# An antibody Fv against a bacterial flagellar protein

The target, a bacterial flagellar protein: MNDIDIKRISTPITTGIPHRSPQDVADSTSCRSFKDILQERIDTATGVNFSRHAINRVMEREIDLSGENLERLNEAIKLAEEKGLDDTLILLDEAAFIVSVKNNTVITTVNKDEMTGNVFTNIDGTVVI

The starting Fv: VH: EVQLQESGAELMKPGASVKISCKATGYLSVHDTAEWIKQRPGHSLEWIGEILVHFNLPYYNEKVKGKVTFTADASSNTAYMQLSSLTSEDSAVYYCARWDDDNNYWGQGTTLTVSS VL: DIELTQSPATLSVTPGDSVSLSCRASQSVNQILHWYQQKSHESPRLLIKYASTLDSGIPSRFSGSGSGTDFTLSINSVETEDFGVYFCQQTLSSQKTFGGGTKLDIK

This is the structural model for those sequences.
């Protein structure tokens, strides 16, 4: 964690940034600006991409992607890469992420209700942090 | 080029179950999301839900929860929708649409007829 | 759910006319709104993605505009193959929704 040189994302995310379900935040043009700002800073610091599905779930579920949590996520992806994993489930506190390690891309987030009773396929490992 | 093929038309009795398939040929990435859309005659399009095909991870329209079940087989690029406890209200054309990130593809539709 | 209201319900025009079709959302969907065309007995086809981006292979006479709650699909100089039904769809919410459609008829 301390060895990761990642730029903070949480500062200057500024105008109309949604932290709620899509109904609560869908009227904000800032959703596109927030997504673009987030992706640009991720690309600058780590190269980790977020799919459009992942971004929508992050906004809908108000998942905390502050700079510290983004650094932890990036470290988990690097650990998965070191272990030769391809498609990985990353558990970070109360949130779960499905990540394509090969493409360095967060595909989606998974909450408890989605994990319960569902059988995920093509997950070749799990990283808990 | 990606092409989608849905299973053929179905004639069913009330109370039965049916499983409709949507097979893709061509390359689709791990972003591949199969959407299911219902269209009754004279009605608009109704989003039923979606499944992330590679991961077999479904998301449902809350209004049809308990009526439909989605599954997927990533190795064959095929998504499935099962409808249970059929009624005449389920008679419709069911479309499969795939989004591979920003690319969009549609199947030909599956006509389901539930005779009373 | 985010409701999409399309207007007019039916629009009768002569080939060569220019038209605008409206889609209004009950709450902001930012730019996460798509337009589809459905001809008789055919599957829908994506025309415009993300409010204003023309999908590959779609003629340039189609264009889209808007953000937030008010969106417009424009067809410059309607051709005979353009007659059919046009739907908008928002996909910002995990509960995705379609509008009721606008039928473009020959006058």
């Amino acid at each position: 964690m301390n060895d990761i040189d990642i730029k903070r994302i949480s500062t200057p995310i500024t105008t109309g940034i949604p932290h709620r379900s899509p109904q609560d935040v869908a009227d904000s043009t800032s959703c596109r600006s927030f997504k673009d700002i987030l992706q640009e800073r991720i690309d600058t610091a780590t190269g980790v991409n977020f799919s459009r599905h992942a971004i929508n779930r992050v906004m809908e579920r108000e998942i905390d992607l502050s700079g510290e949590n983004l650094e932890r996520l990036n470290e988990a992806i690097k650990l998965a890469e070191e272990k030769g994993l391809d498609d990985t489930l990353i558990l970070l506190d109360e949130a779960a992420f499905i990540v394509s390690v090969k493409n360095n891309t967060v595909i989606t987030t998974v909450n408890k209700d989605e994990m319960t009773g569902n059988v995920f396929t093509n997950i070749d490992g799990t990283v808990v942090i | 080029e990606v092409q989608l093929q849905e299973s053929g038309a179905e004639l069913m009795k009330p109370g039965a179950s049916v499983k409709i398939s949507c097979k893709a040929t061509g390359y689709l990435s791990v972003h591949d999301t199969a959407e299911w859309i219902k269209q009754r005659p004279g009605h608009s399009l109704e989003w039923i839900g979606e499944i992330l095909v590679h991961f077999n991870l479904p998301y449902y329209n809350e209004k049809v929860k308990g009526k439909v079940t989605f599954t997927a087989d990533a190795s064959s690029n095929t998504a499935y929708m099962q409808l249970s406890s059929l009624t005449s209200e389920d008679s419709a054309v069911y479309y499969c649409a795939r989004w591979d990130d920003d690319n969009n593809y549609w199947g030909q539709g599956t006509t389901l007829t539930v005779s009373s | 759910d985010i409701e999409l209201t399309q207007s007019p319900a039916t629009l009768s025009v002569t080939p060569g006319d220019s038209v605008s079709l409206s889609c209004r959302a009950s709450q902001s969907v930012n730019q996460i709104l798509h337009w589809y065309q459905q001809k008789s007995h055919e599957s829908p086809r994506l025309l415009i993605k993300y409010a204003s981006t023309l999908d590959s292979g779609i003629p340039s006479r189609f264009s889209g505009s808007g953000s937030g709650t008010d969106f417009t699909l424009s067809i410059n100089s309607v051709e005979t193959e353009d007659f059919g039904v046009y739907f908008c769809q928002q996909t910002l919410s995990s509960q995705k929704t379609f509008g009721g459609g606008t039928k473009l008829d020959i006058k």

Binder residues carry H: or L: for the heavy or light chain, target residues have no prefix, and numbering is sequential along each chain. The site has two main parts. A helical stretch from R52 to E60 faces CDR-H3 and the light chain, while CDR-H2 covers strand residues D87, I98, I107 and T108 and the loop from N118 to I123.

Every structure and outcome here is computed, not measured. Each round modifies the working design, meaning the best so far.

## The light chain and the R52 helix

Round 1 tries L:Y50L + L:S93F. The tyrosine lies against R52 and hydrogen-bonds to it; the serine has no steady partner. The variant is predicted to bind about as strongly as the starting design, which stays. In a shifted pose, L:L50 only grazes R52 while L:F93 meets E60, so a loss and a gain may cancel.

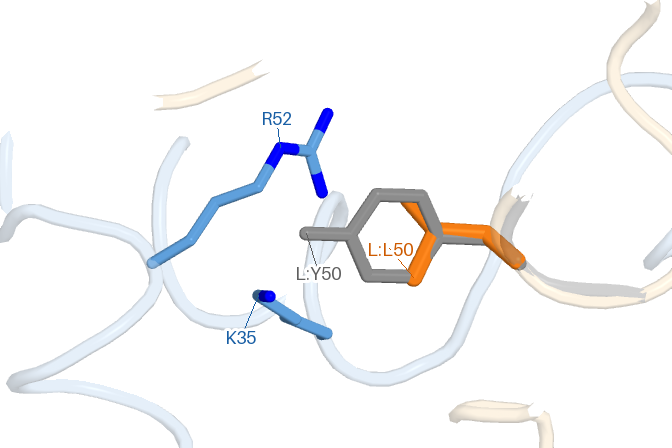
L:Y50L near K35 and R52, with the old binder laid onto the new pose (old side chain gray, new orange, target residues blue). In every panel, a dashed line is a polar contact in that particular model; a bond that most other predictions lack is treated as absent in the text.

Round 2 makes H:D101N + L:S94D. The aspartate brushes R52, and the serine hydrogen-bonds to E60. With these substitutions, predicted binding goes down. The pose moves, and L:D94 forms salt bridges with R57 and R61 but sits near E60 and E114. Repulsion there, along with lost CDR-H2 contacts, may outweigh the new bridges.

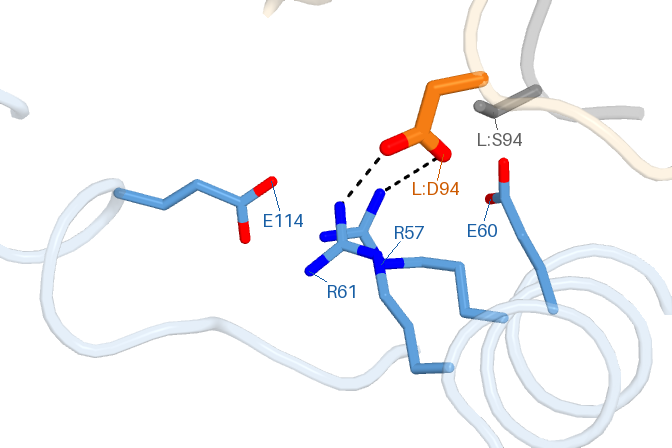
L:S94D among R57, E60, R61 and E114.

Round 3 brings L:Q31E + L:T91D. The glutamine has no lasting contact, and the threonine's backbone bonds to N56. Computed affinity stands above that of the working design, so both are kept. L:E31 rests on F34, and L:D91 adds a salt bridge to R52 and a side-chain hydrogen bond to N56. H:D102 switches its salt bridge from R52 to K35. Giving each basic residue an acidic partner plausibly helps, though neither substitution is tested alone.

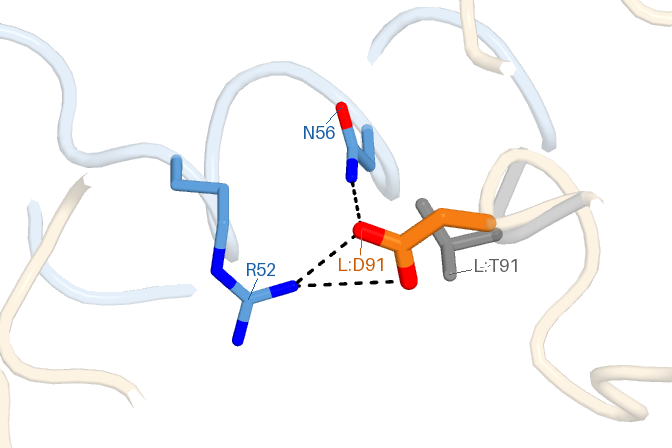
L:T91D beside R52 and N56, with the old binder laid onto the new pose.

## The heavy chain over the strands

Round 4 tests H:H31V + H:E50Q. The histidine leans on S51, and the glutamate hydrogen-bonds to H53. The pair keeps modelled affinity near baseline and is not adopted. Valine still reaches S51 and glutamine still bonds to H53, suggesting that this bond needs no negative charge.

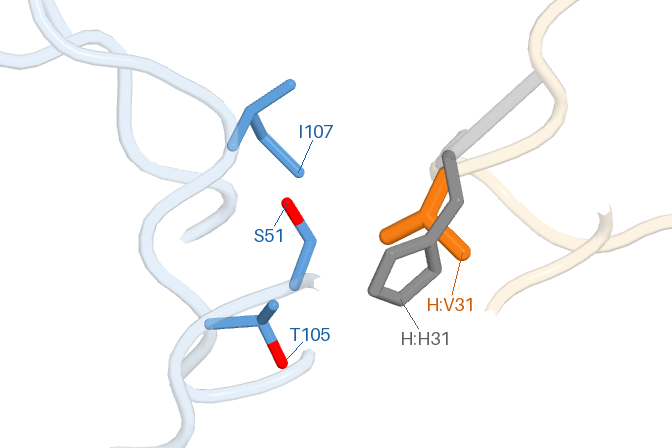
H:H31V with S51, T105 and I107.

Round 5 makes H:F55Y + H:N56G. The phenylalanine sits among D87, I98, I107 and I123 with its backbone bonded to T121, which the asparagine also touches. The change is predicted to enhance affinity and joins the working design. H:Y55 keeps the ring contacts and hydrogen-bonds to D87, while the H:G56 backbone bonds to T121. Tyrosine suits a hydrophobic patch with an acidic edge, and glycine may let the loop settle; either could contribute.

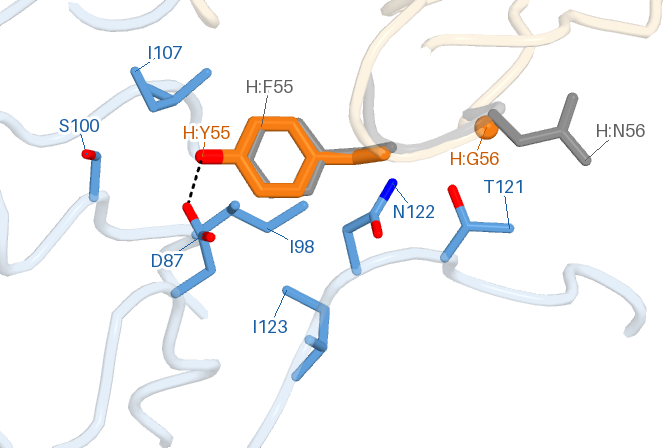
H:F55Y + H:N56G with D87, I98, I107, T121 and I123.

Round 6 tries H:L52Y + H:G56S. The leucine contacts H53 and T108, and the glycine has its backbone bond to T121. This variant is expected to bind far less strongly. H:Y52 reaches I107 and bonds to T108, and H:S56 bonds to T121, but H:Y59 leaves H53 and L:Y50 loses S33 and N56. The extra bulk may disturb how the Fv sits, although the contacts hardly explain so large a drop.

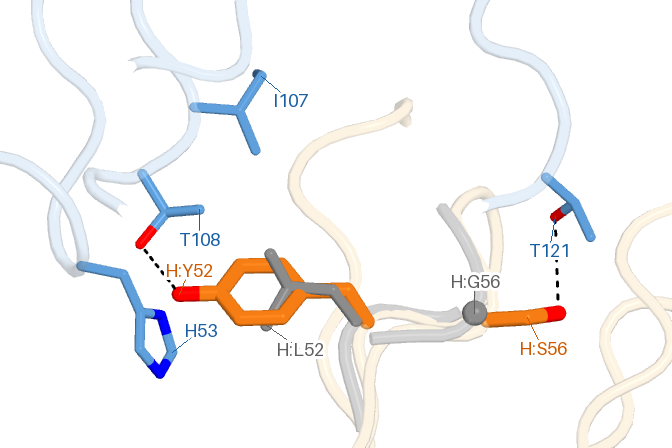
H:L52Y + H:G56S with H53, I107, T108 and T121.

Round 7 combines H:Y55M + L:D91Y, replacing the ring among the isoleucines and the aspartate that holds R52 and N56. Predicted binding falls sharply. In an altered pose, methionine lacks the hydrogen bonds to D87 and T121 and the contact with I123, while L:Y91 merely lies against R52. Weakening both halves of the interface at once probably explains the size of the loss.

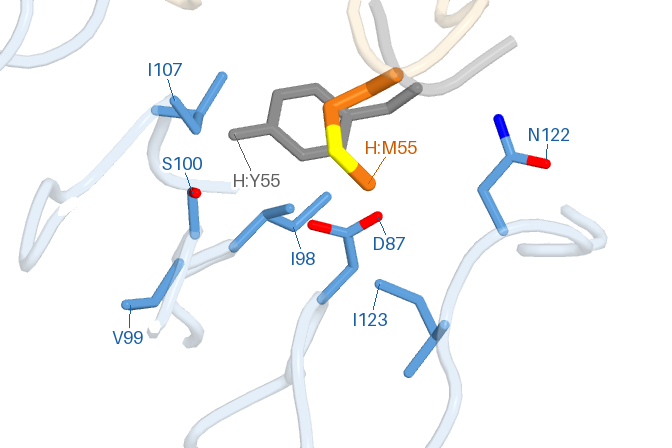
H:Y55M with D87, I98, I107, N122 and I123.

## The CDR3 loops and the flanks of CDR-H2

Round 8 makes H:W99E + L:L92W. The tryptophan lies against R52; the leucine contacts M59 and E60, with a backbone bond to R57. Modelled affinity ends up below that of the working design. The Fv repositions, H:E99 finds no steady partner, and L:W92 retains only M59. An acid apparently cannot replace the ring beside R52, though the loss could equally come from CDR-L3.

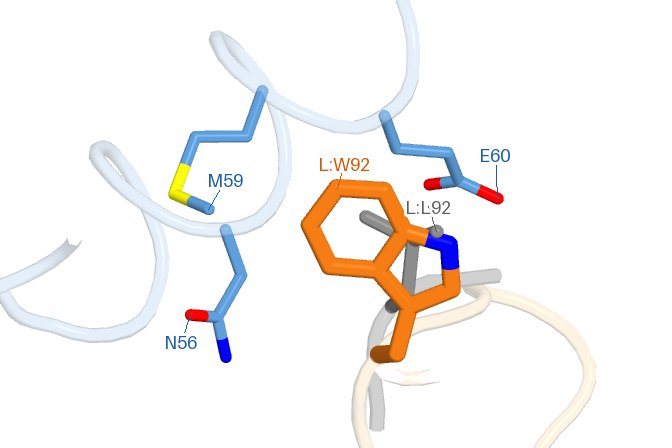
L:L92W near N56, M59 and E60.

Round 9 tests H:L57V + L:S93A. The leucine covers N118 and F120, while the serine only skims R57 and E60. Relative to the working design, the pair lowers predicted affinity. H:V57 keeps F120 but not N118, and L:A93 remains marginal. H:Y59 gains contacts, but H:H54 loses its bond to D87. Valine may be too short to span this part of the target loop.

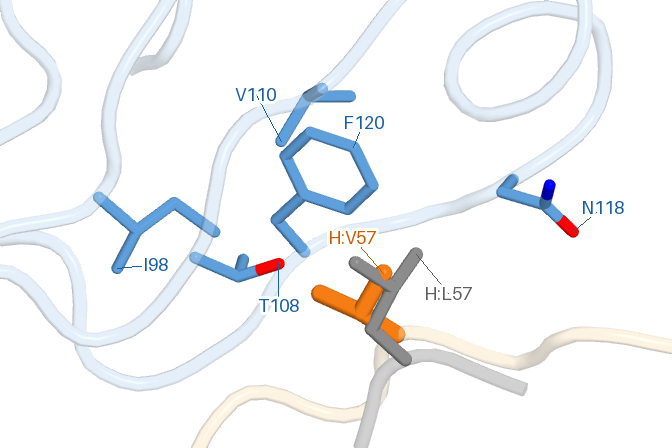
H:L57V with I98, T108, V110, N118 and F120.

Round 10 brings H:L52V + H:G56P, changing the leucine on H53 and T108 and the glycine bonded to T121. The model treats this as a strongly affinity-reducing change. Valine loses T108, proline scarcely reaches the target, and H:H54 loses bonds to D87 and T121. Proline has no amide hydrogen and restricts the backbone, so it may distort the loop, although the smaller valine could share the blame.

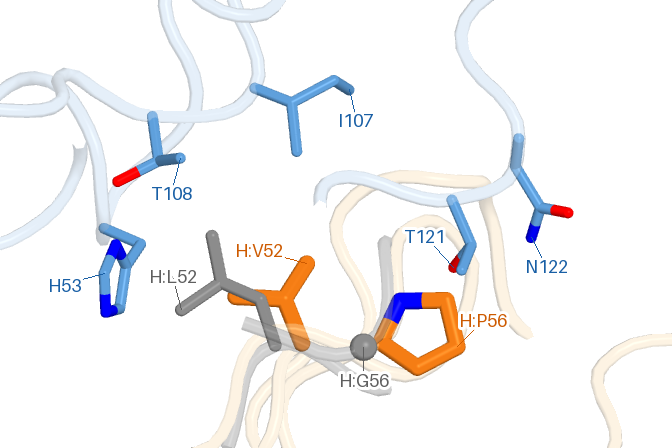
H:L52V + H:G56P with H53, I107, T108, T121 and N122.

Round 11 tries H:Y55F + L:I32P. The tyrosine bonds to D87 from its place among the target's isoleucines, and L:I32 touches N56 and M59. The variant is predicted to bind less strongly. Phenylalanine gives up only the D87 bond. Proline keeps both neighbours, but CDR-H3 loses contacts with K35, perhaps because an altered CDR-L1 unsettles the loops nearby.

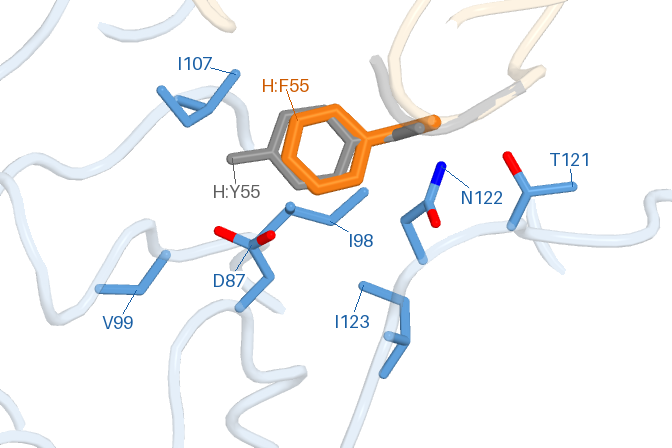
H:Y55F with D87, I98, I107, T121 and I123.

Round 12 makes H:L57A + L:S93G, returning to the leucine on N118 and F120 and the serine just within reach of R57 and E60. With this pair, computed binding goes down. The pose changes, alanine keeps only F120, and glycine makes little contact. The resemblance to round 9 suggests that leucine's reach matters, though L:S93 is replaced both times.

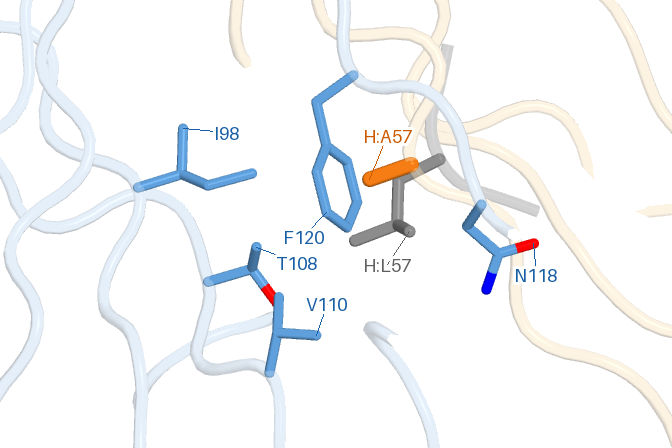
H:L57A with I98, T108, V110, N118 and F120.

## The light-chain loops and the N118–I123 loop

Round 13 tests H:P58I + L:N30K. The proline is only loosely in touch with N118, as is the asparagine with M59. Predicted affinity stands above that of the working design, and both are carried forward. The H:I58 backbone now bonds to N118, possibly through the amide hydrogen that proline lacks. L:K30 lies along M59 and bonds to its backbone. Firmer contact at both edges seems to outweigh losses elsewhere, including the bond from H:H54 to D87.

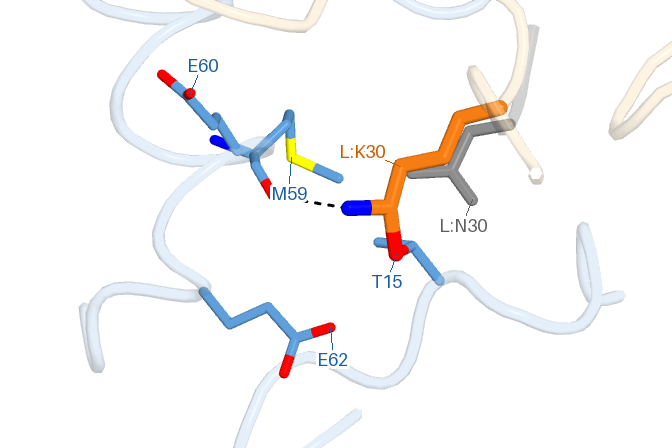
L:N30K near T15, M59, E60 and E62.

Round 14 restores two starting residues with H:G56N + L:E31Q. The glycine now only grazes N118, V119 and T121; the glutamate rests on F34 and bonds to its backbone. The pair leaves modelled affinity about at baseline, so the working design stays. H:N56 touches T121 and bonds to the V119 backbone, perhaps offsetting lost contacts with N118, and L:Q31 still meets F34. Neither the glycine nor the glutamate appears essential here.

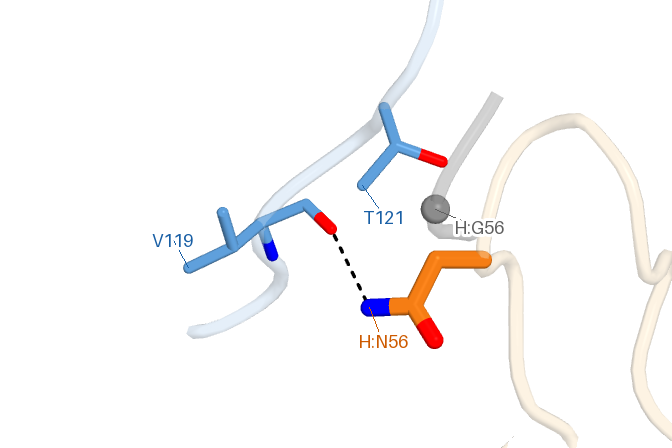
H:G56N beside V119 and T121.

Round 15 makes H:Y55F + L:K96S. The tyrosine still bonds to D87, and the lysine sits near the similarly charged R52. The change is predicted to be roughly affinity-neutral and is not kept. Phenylalanine preserves the ring contacts, H:H54 takes up a bond to D87, and L:S96 has no steady partner. Either the hydroxyl matters little, or its loss is balanced by reduced repulsion and new CDR-L3 backbone bonds to R57.

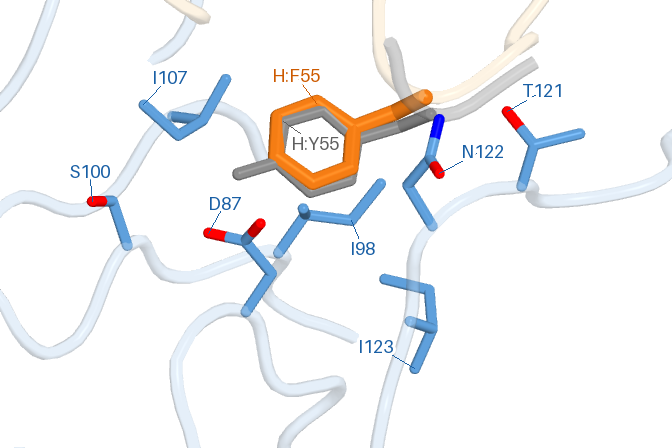
H:Y55F with D87, I98, S100, I107, T121 and I123.

## The whole interface

The best design is the one from round 13: VH: EVQLQESGAELMKPGASVKISCKATGYLSVHDTAEWIKQRPGHSLEWIGEILVHYGLIYYNEKVKGKVTFTADASSNTAYMQLSSLTSEDSAVYYCARWDDDNNYWGQGTTLTVSS VL: DIELTQSPATLSVTPGDSVSLSCRASQSVKEILHWYQQKSHESPRLLIKYASTLDSGIPSRFSGSGSGTDFTLSINSVETEDFGVYFCQQDLSSQKTFGGGTKLDIK

It carries H:F55Y + H:N56G + H:P58I + L:N30K + L:Q31E + L:T91D. It is predicted to bind far better than the start, and its interface is modelled with confidence.

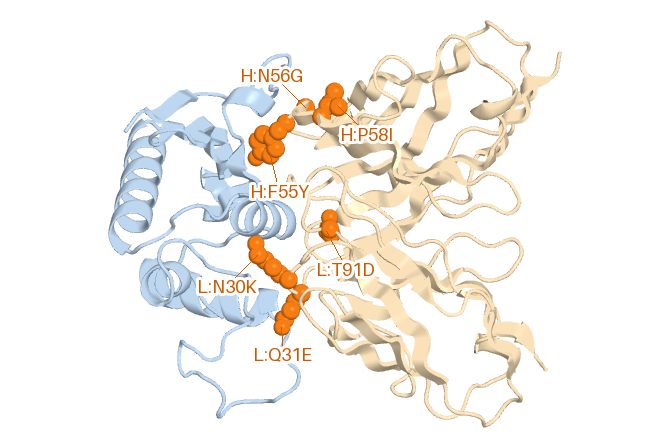
The final complex, with the target pale blue, the binder pale orange and side chains that differ from the start as orange spheres.

Because substitutions come in pairs, preferences at single positions remain inferences. Over the strands and loop, the predictions favor an aromatic ring at H:55 against I98, I107 and I123, leucines at H:52 and H:57, and a CDR-H2 backbone free to bond with N118, T121 and N122. Isoleucine suits H:58, and either glycine or asparagine can serve at H:56.

Along the helix, they favor aspartate at L:91 for R52 and N56, tryptophan at H:99 beside R52, and lysine at L:30, isoleucine at L:32 and leucine at L:92 around M59. They disfavor designs that resize H:52, shorten H:57, put serine or proline at H:56, or put proline at L:32. Negative charge needs careful placement: designs with an acid at H:99, or at L:94 close to E60 and E114, are predicted to bind less well despite the arginines nearby.